Designing a minibinder against a Helicobacter methyltransferase

The surface that the binder covers on this FkbM family methyltransferase from Helicobacter is largely hydrophobic. Strands rich in valine, leucine and aromatic residues run through it, accompanied by helices and loops that add some polar and charged side chains.

Target sequence: MKKEDVVTLKLTDEDVEYKMYLPFKETDYIQKIVNETKQPYEYDMLQAMLQRIPKGGVVLDVGMNIANHSLFLAANGYKVFSFEANPKMSAIAKKSIALNGFENKIKVYEMGVSNREEVAHFAEEIPYNYGAMSLTQGAPSSAGGGKLQAPRRP

Starting binder, 67 residues: MPRFDDDDVLIIETDDGIIIVQASGGSYVVRLSPEIVKRLGNDDAKIIKTAFELIQFVREVLEEEEQ

Computed backbone of the complex, before any changes:
Amino acid sequence: MKKEDVVTLKLTDEDVEYKMYLPFKETDYIQKIVNETKQPYEYDMLQAMLQRIPKGGVVLDVGMNIANHSLFLAANGYKVFSFEANPKMSAIAKKSIALNGFENKIKVYEMGVSNREEVAHFAEEIPYNYGAMSLTQGAPSSAGGGKLQAPRRP
Amino acid sequence: MPRFDDDDVLIIETDDGIIIVQASGGSYVVRLSPEIVKRLGNDDAKIIKTAFELIQFVREVLEEEEQ
């Protein structure tokens, strides 16, 4: 792991500091943005997200990629279950997790919600009545921030 | 049926706590309050299954909106 591929994110709004391994910072869209801004990708959405859940809960990051969201959440005190089917991406994420000592906060599963059979298998053991659910639809509220799309896959 | 943008947020208020599902660009973040986690027995398998069931529900809603 090359030292020049490690960046430090110093986030004064949250009073946290953590590192990310960005071996493809020259070519990968997310890694480029993180390297250039020294902020996580989709930072204003992540900040809005923090305001909605009390600390001490659990977060699942499904499609974690390089753990952009998971690292931010772990730095802010959340336990995260993180899922990524692409072994190239999960390998990068695991190095970033190790750089920060977040192995006890972020559990990585090299899988995703890739098809209906996987979801159905997991759902069969779920307790009933998780919800007389009340759906509340809200747009992300982001002061001064624009929406950023996930990169298209090559 | 509700319509979702790319960064749609679904907030589910239950008697036992709050669940939030956020869909963004083909990925999902599911947040379970401590009360929900306790209801699931602090059991990783049950927590993960609950979250994936919720993700499937959101995916089905988003697919209907694209028709």

At the outset, Tyr28, Val30 and Leu32 in the binder's fourth strand form backbone hydrogen bonds with target Val62, Leu60 and Val58, respectively. The binder's third strand meets target Met45 and Ile53, while its second helix lies across target Phe81, Phe83 and their neighbors. Every structure and outcome here comes from a prediction model, so effects on binding are plausible estimates and have not been measured. Each design is made from the best one so far, called the parent, and compared with it.

1. Problem: What happens with I20S, in the binder's third strand? Solution: The mutation is expected to hurt greatly, and the parent stays. Binder Ile20 rests against target Ile53, whereas the serine design cannot be placed reliably on the target. A small hydroxyl side chain probably makes a poor substitute for isoleucine against a hydrophobic neighbor.

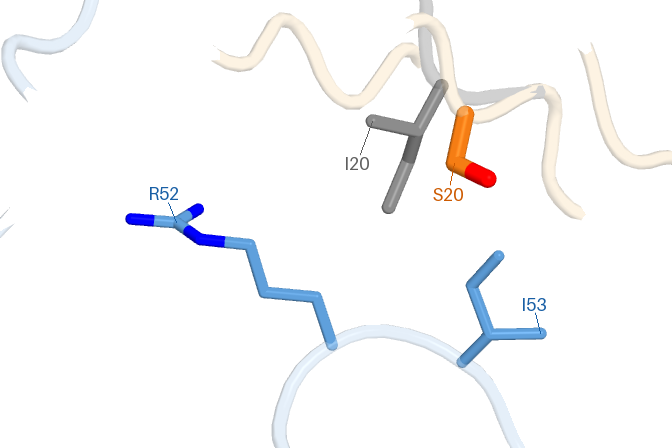
I20S laid onto the parent's pose, with the old side chain in gray, the new one in orange, and target Arg52 and Ile53 in blue. These views use one predicted model apiece and draw its polar contacts as dashes; a bond that most other predictions lack is treated as absent in the text.

2. Problem: How does the binder fare with I11L in its second strand and L32W in its fourth? Solution: This pair is expected to hurt badly and is dropped. In the parent, Ile11 only grazes target Arg52 and Thr136, and Leu32 pairs its backbone with target Val58. The new design has no dependable pose. Tryptophan can make the same backbone bond, so its bulk may be the difficulty, although I11L could also contribute.

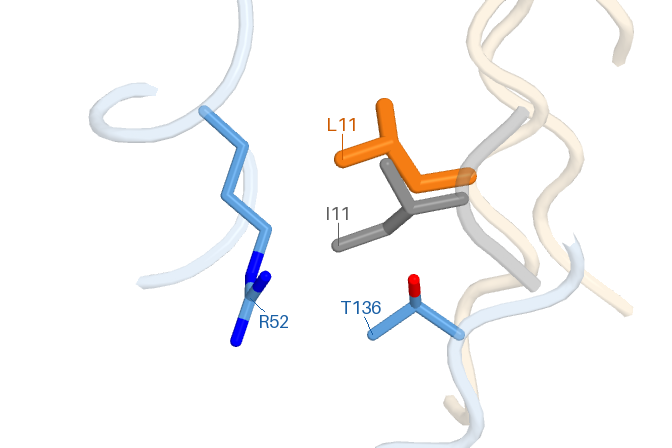
I11L on the parent's pose, beside target Arg52 and Thr136.

3. Problem: What about Y28A in the fourth strand, with S33N in the loop that follows it? Solution: Together they are expected to hurt, so neither is kept. Binder Tyr28 shares a backbone hydrogen bond with target Val62, and Ser33 brushes target Gly57. After the mutations, the binder's placement is uncertain. Alanine favors strands less than tyrosine does and might loosen the pairing, but its effect cannot be separated from the loop change.

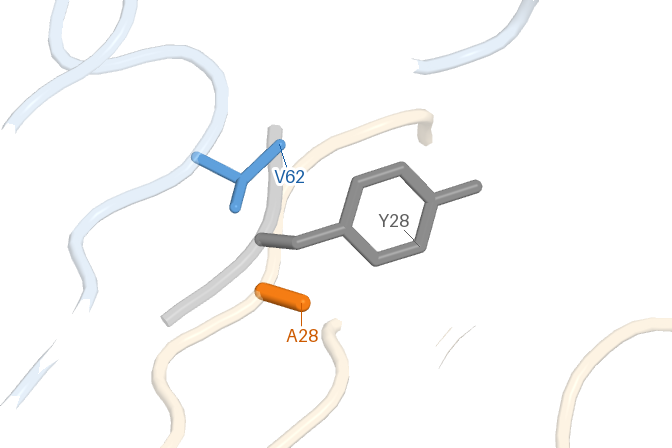
Y28A, shown with target Val62.

4. Problem: Suppose the first strand takes D5P and a loop takes G41E. What follows? Solution: The combination is expected to hurt severely, leaving the parent in place. Neither Asp5 nor Gly41 of the parent touches the target consistently, yet no convincing complex emerges once they change. The contacts do not explain this. The binder's own fold may suffer, since proline disrupts strands and glycine permits turns that other residues resist.

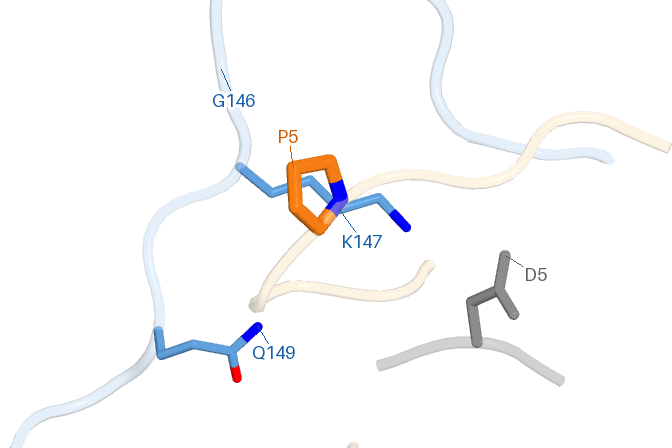
D5P overlaid on the parent's pose, near target Gly146, Lys147 and Gln149.

5. Problem: Where do Q22M in the third strand and F52T in the second helix lead? Solution: They are expected to hurt a great deal and are discarded. Binder Gln22 lies against target Met45, while Phe52 sits among target Val62, Phe83, Val113 and Phe122. The mutated binder finds no reliable position. Threonine seems too small and polar to replace the ring in that hydrophobic cluster, though neither mutation is tested alone.

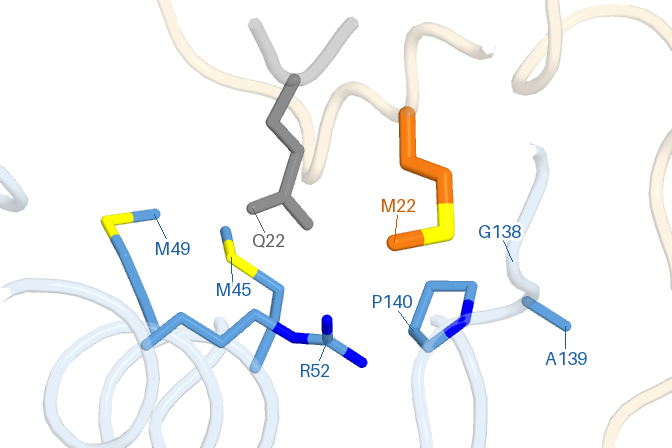
Q22M on the parent's pose, with target residues including Met45, Met49 and Arg52.

6. Problem: What comes of P2L in the first strand with V29Q in the fourth? Solution: These mutations are expected to help, and the design becomes the parent. Binder Pro2 skims target Gln137, whereas Leu2 has no lasting contact. Val29 lies against target Met49, but Gln29 meets target His69. The pose shifts, and binder Ser27 gains a hydrogen bond to the backbone of target Gly63. A longer, polar side chain plausibly suits the histidine's surroundings, but the credit belongs to the pair.

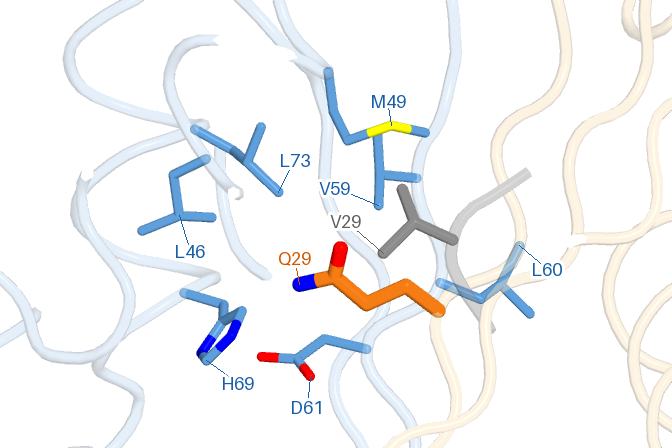
V29Q among target residues including Met49, Asp61 and His69.

7. Problem: How does this parent respond to L32R in the fourth strand and E60R in the second helix? Solution: The arginines are expected to hurt greatly and are not retained. Binder Leu32 pairs with the backbone of target Val58, and Glu60 lightly touches target Arg116. No trustworthy pose remains afterward. Arg32 may bring charge into hydrophobic surroundings, Arg60 may repel target Arg116, or both may happen.

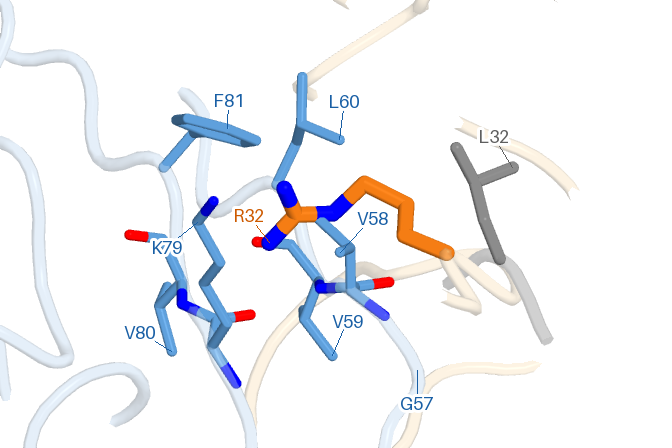
L32R on the parent's pose, near target Val58, Leu60, Lys79 and Phe81.

8. Problem: What is the effect of M1Q at the binder's amino terminus and T50N in its second helix? Solution: The pair is expected to hurt substantially, so the parent stands. Neither position holds a steady target contact before or after. The binder nevertheless moves, losing the hydrogen bond from its Ser27 to target Gly63 and the salt bridge from its Asp44 to target Lys107. The effect appears indirect, and its source is unclear.

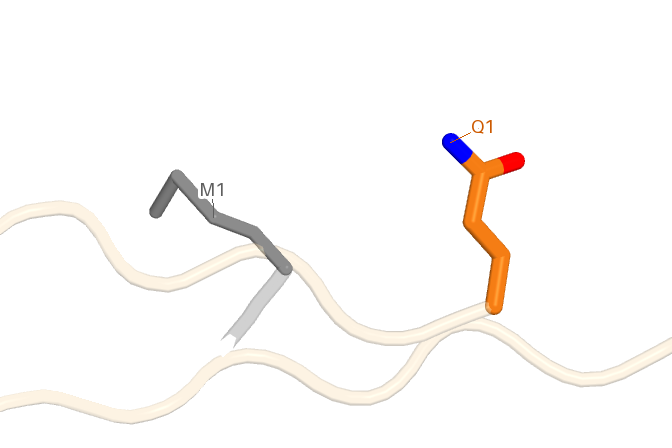
M1Q, with the parent laid onto the new pose and no target residue near enough to draw.

9. Problem: What does I55K, alone in the second helix, do? Solution: It is expected to hurt sharply and is set aside. Binder Ile55 presses against target Val62, while the lysine design has no credible placement. The likely reason is the cost of burying a charge against a nonpolar surface.

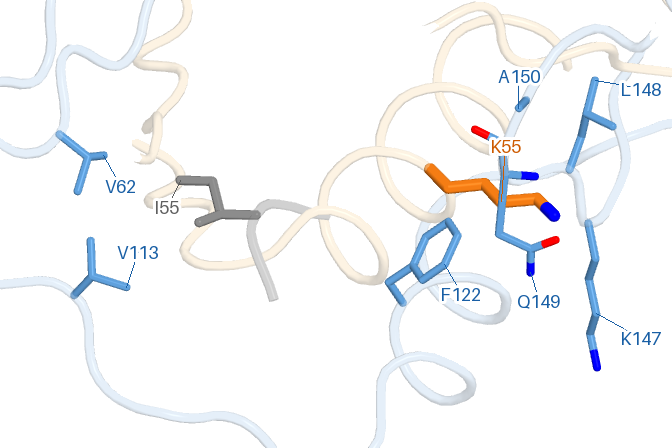
I55K on the parent's pose, with target residues including Val62, Val113 and Phe122.

10. Problem: What if tyrosines enter the fourth strand and first helix, as Q29Y and P34Y? Solution: Both together are expected to hurt heavily, and the parent is unchanged. Binder Gln29 contacts target His69, and Pro34 nestles against target Gly56 and Gly57. With the tyrosines, the arrangement of the complex is uncertain. Either ring could crowd its site, and losing proline could also alter the start of the helix.

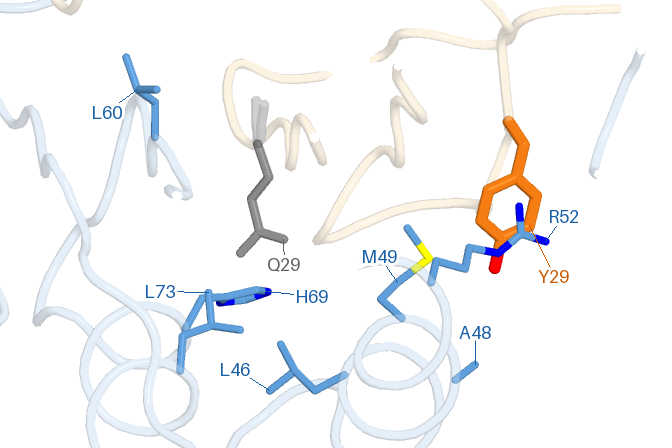
Q29Y overlaid on the parent's pose, near target Met49, His69 and Leu73.

11. Problem: How do I19V in the third strand and L32S in the fourth turn out? Solution: They are expected to hurt badly and go no further. Binder Ile19 has no regular target partner, while Leu32 bonds to the backbone of target Val58. The design cannot be positioned with confidence. Bulky, charged and small polar replacements for Leu32 have now all fared poorly, suggesting that leucine's size and hydrophobicity matter, although each comes with another mutation.

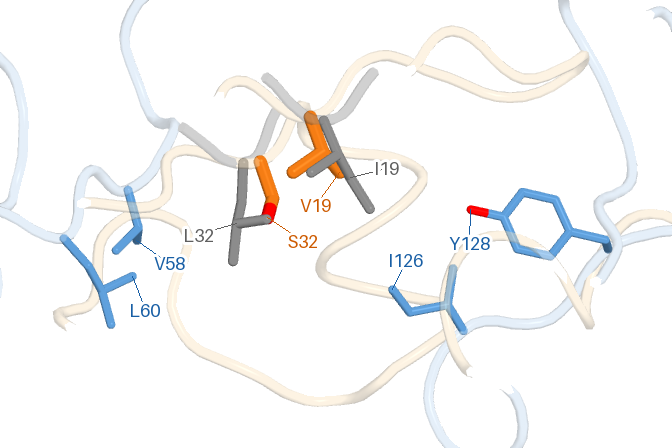
L32S and I19V on the parent's pose, with target Val58, Leu60, Ile126 and Tyr128.

12. Problem: What results from E13T in the second strand and R39I in the first helix? Solution: These changes are expected to hurt greatly, and both are dropped. Binder Glu13 grazes target Pro140, but Thr13 makes no steady contact, nor does binder position 39 in either form. The pose shifts, but these contacts do not account for so large an effect.

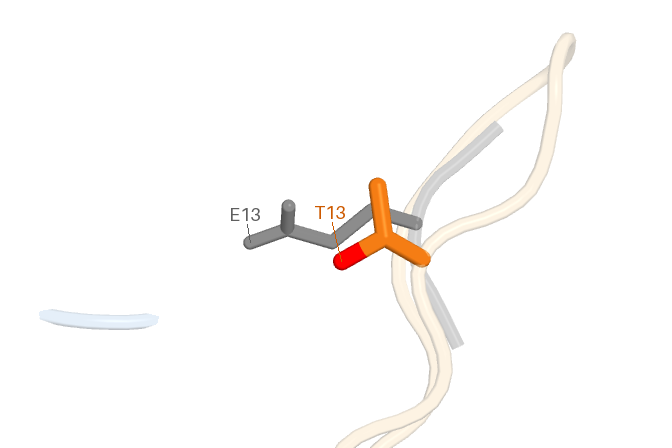
E13T, with the parent overlaid on the new pose and no target residue within drawing range.

13. Problem: How does R31F, in the fourth strand, compare with the parent? Solution: This mutation is expected to help greatly and is carried forward. Binder Arg31 lies against target Met49, Ile53 and Val59, whereas Phe31 settles on target Ile53, Pro54 and Tyr78. An aromatic ring probably suits this nonpolar patch better than a charged group does. As the pose adjusts, binder Ile18 reaches target Pro54, and binder Gln29 forms a hydrogen bond with target Asp61. The bond from binder Ser27 to target Gly63 disappears, so it seems dispensable.

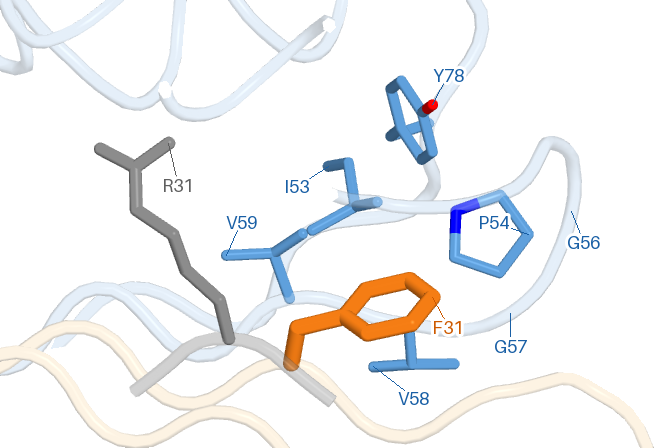
R31F among target residues including Ile53, Pro54, Val59 and Tyr78.

14. Problem: What follows from R59Q in the second helix? Solution: It is expected to make little difference, and the parent is kept. Arginine and glutamine alike only brush target Val113. The pose shifts and binder Ile36 meets target Leu135, without evident benefit. The charge at binder position 59 appears to contribute little.

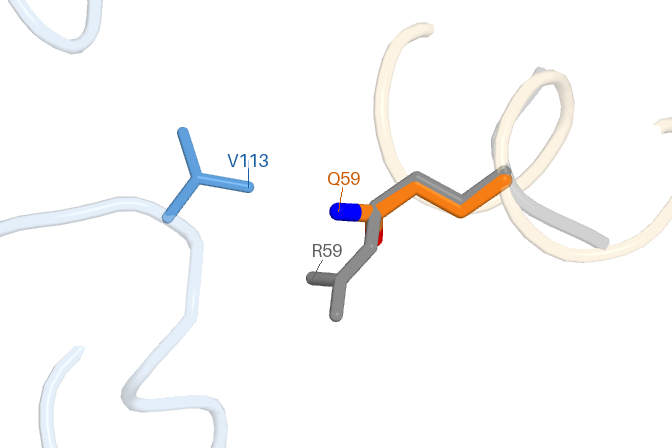
R59Q beside target Val113, with the parent laid onto the new pose.

15. Problem: What about L10M in the second strand with I55V in the second helix? Solution: The pair is expected to be roughly neutral and is not adopted. Binder position 10 loses a faint contact with target Leu148, and Val55 only skims target Val62, which Ile55 meets firmly. In the shifted pose, binder Ile20, Phe31 and Leu32 gain packing against target Ile53, Gly57 and Leu60, respectively, which may compensate. Unlike lysine, valine keeps position 55 hydrophobic, a likely reason it is tolerated.

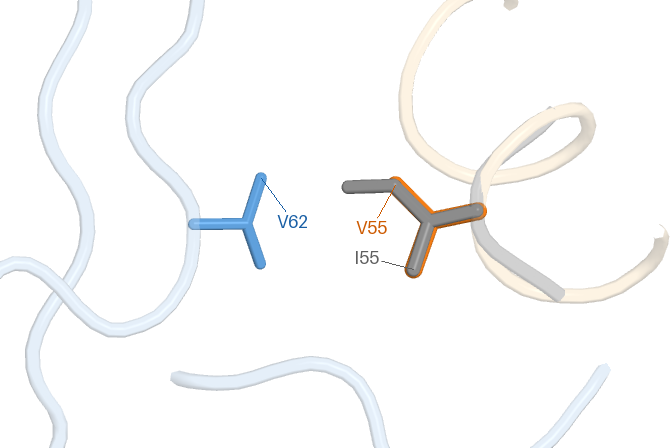
I55V beside target Val62, with the parent overlaid on the new pose.

16. Problem: What happens when the first helix takes I36W? Solution: The tryptophan is expected to hurt severely, so isoleucine stays. Neither residue contacts the target consistently, but the binder moves and its Ile18 parts from target Pro54. The large ring may disturb the binder's packing or seating from outside the direct interface.

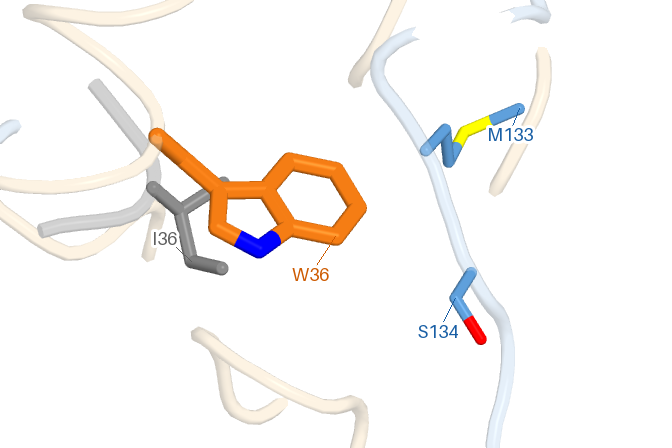
I36W near target Met133 and Ser134, with the parent laid onto the new pose.

17. Problem: Where do V9H in the second strand and Q22F in the third lead? Solution: Together they are expected to help, and both are kept. Binder position 9 grazes target Arg52 before and after. Gln22 rests on target Met45, whereas Phe22, in a shifted pose, lies against target Met49 and Ile53. Covering those hydrophobic side chains with a ring is a plausible explanation, although a contribution from His9 cannot be excluded.

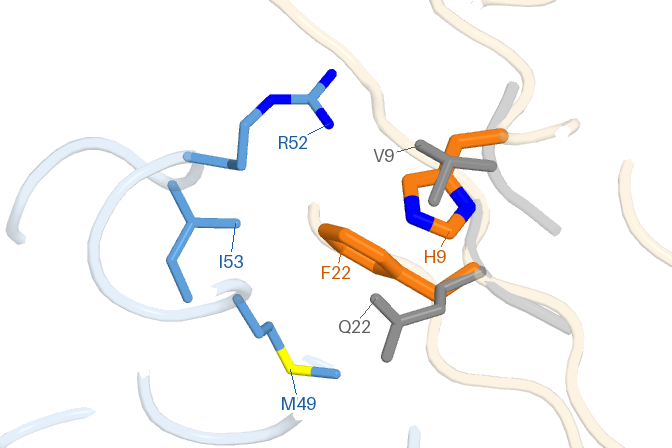
Q22F and V9H near target Met49, Arg52 and Ile53, with the parent laid onto the new pose.

Design 17 is the best overall, carrying P2L, V9H, Q22F, V29Q and R31F. It is predicted to be far better than the starting binder, and its interface is modelled with confidence.

Final sequence: MLRFDDDDHLIIETDDGIIIVFASGGSYQVFLSPEIVKRLGNDDAKIIKTAFELIQFVREVLEEEEQ

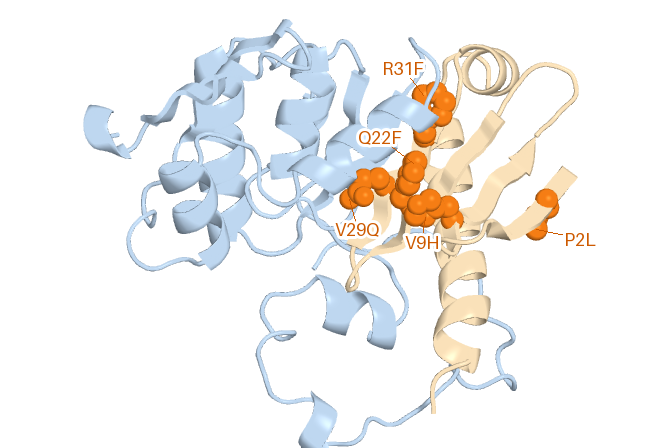
The whole final complex, with the target in pale blue, the binder in pale orange and the side chains that differ from the start as orange spheres.

What, then, does this target want from a binder? The predictions favor a central strand in which binder Tyr28, Val30 and Leu32 pair with the backbone of target Val62, Leu60 and Val58. Along it, the clearest preference is for phenylalanine at binder position 31, against target Ile53, Pro54 and Tyr78. With less certainty, because they arrive with other mutations, the predictions also favor polar Gln29 by target Asp61 and His69, and aromatic Phe22 on target Met49 and Ile53. Nearby, the hydrophobic binder residues Ile18 and Ile20 rest on target Pro54 and Arg52, and binder Asp5 forms a salt bridge with that arginine.

The favored second helix presents a hydrophobic face, with binder Ile48, Ala51, Phe52 and Ile55 covering target Leu60, Val62, Phe81, Phe83, Tyr109 and Val113, while binder Asp44 pairs its charge with target Lys107. From the first helix, Pro34 and Val37 fit against target Gly56 through Val58.

The predictions argue against serine at binder position 20, lysine at 55 and tryptophan at 36. Paired mutations also suggest caution about replacing Leu32, shrinking Tyr28 or Phe52, and putting tyrosines at 29 and 34. Even binder residues with no steady target contact deserve care, since changing them can unsettle the whole modelled interface.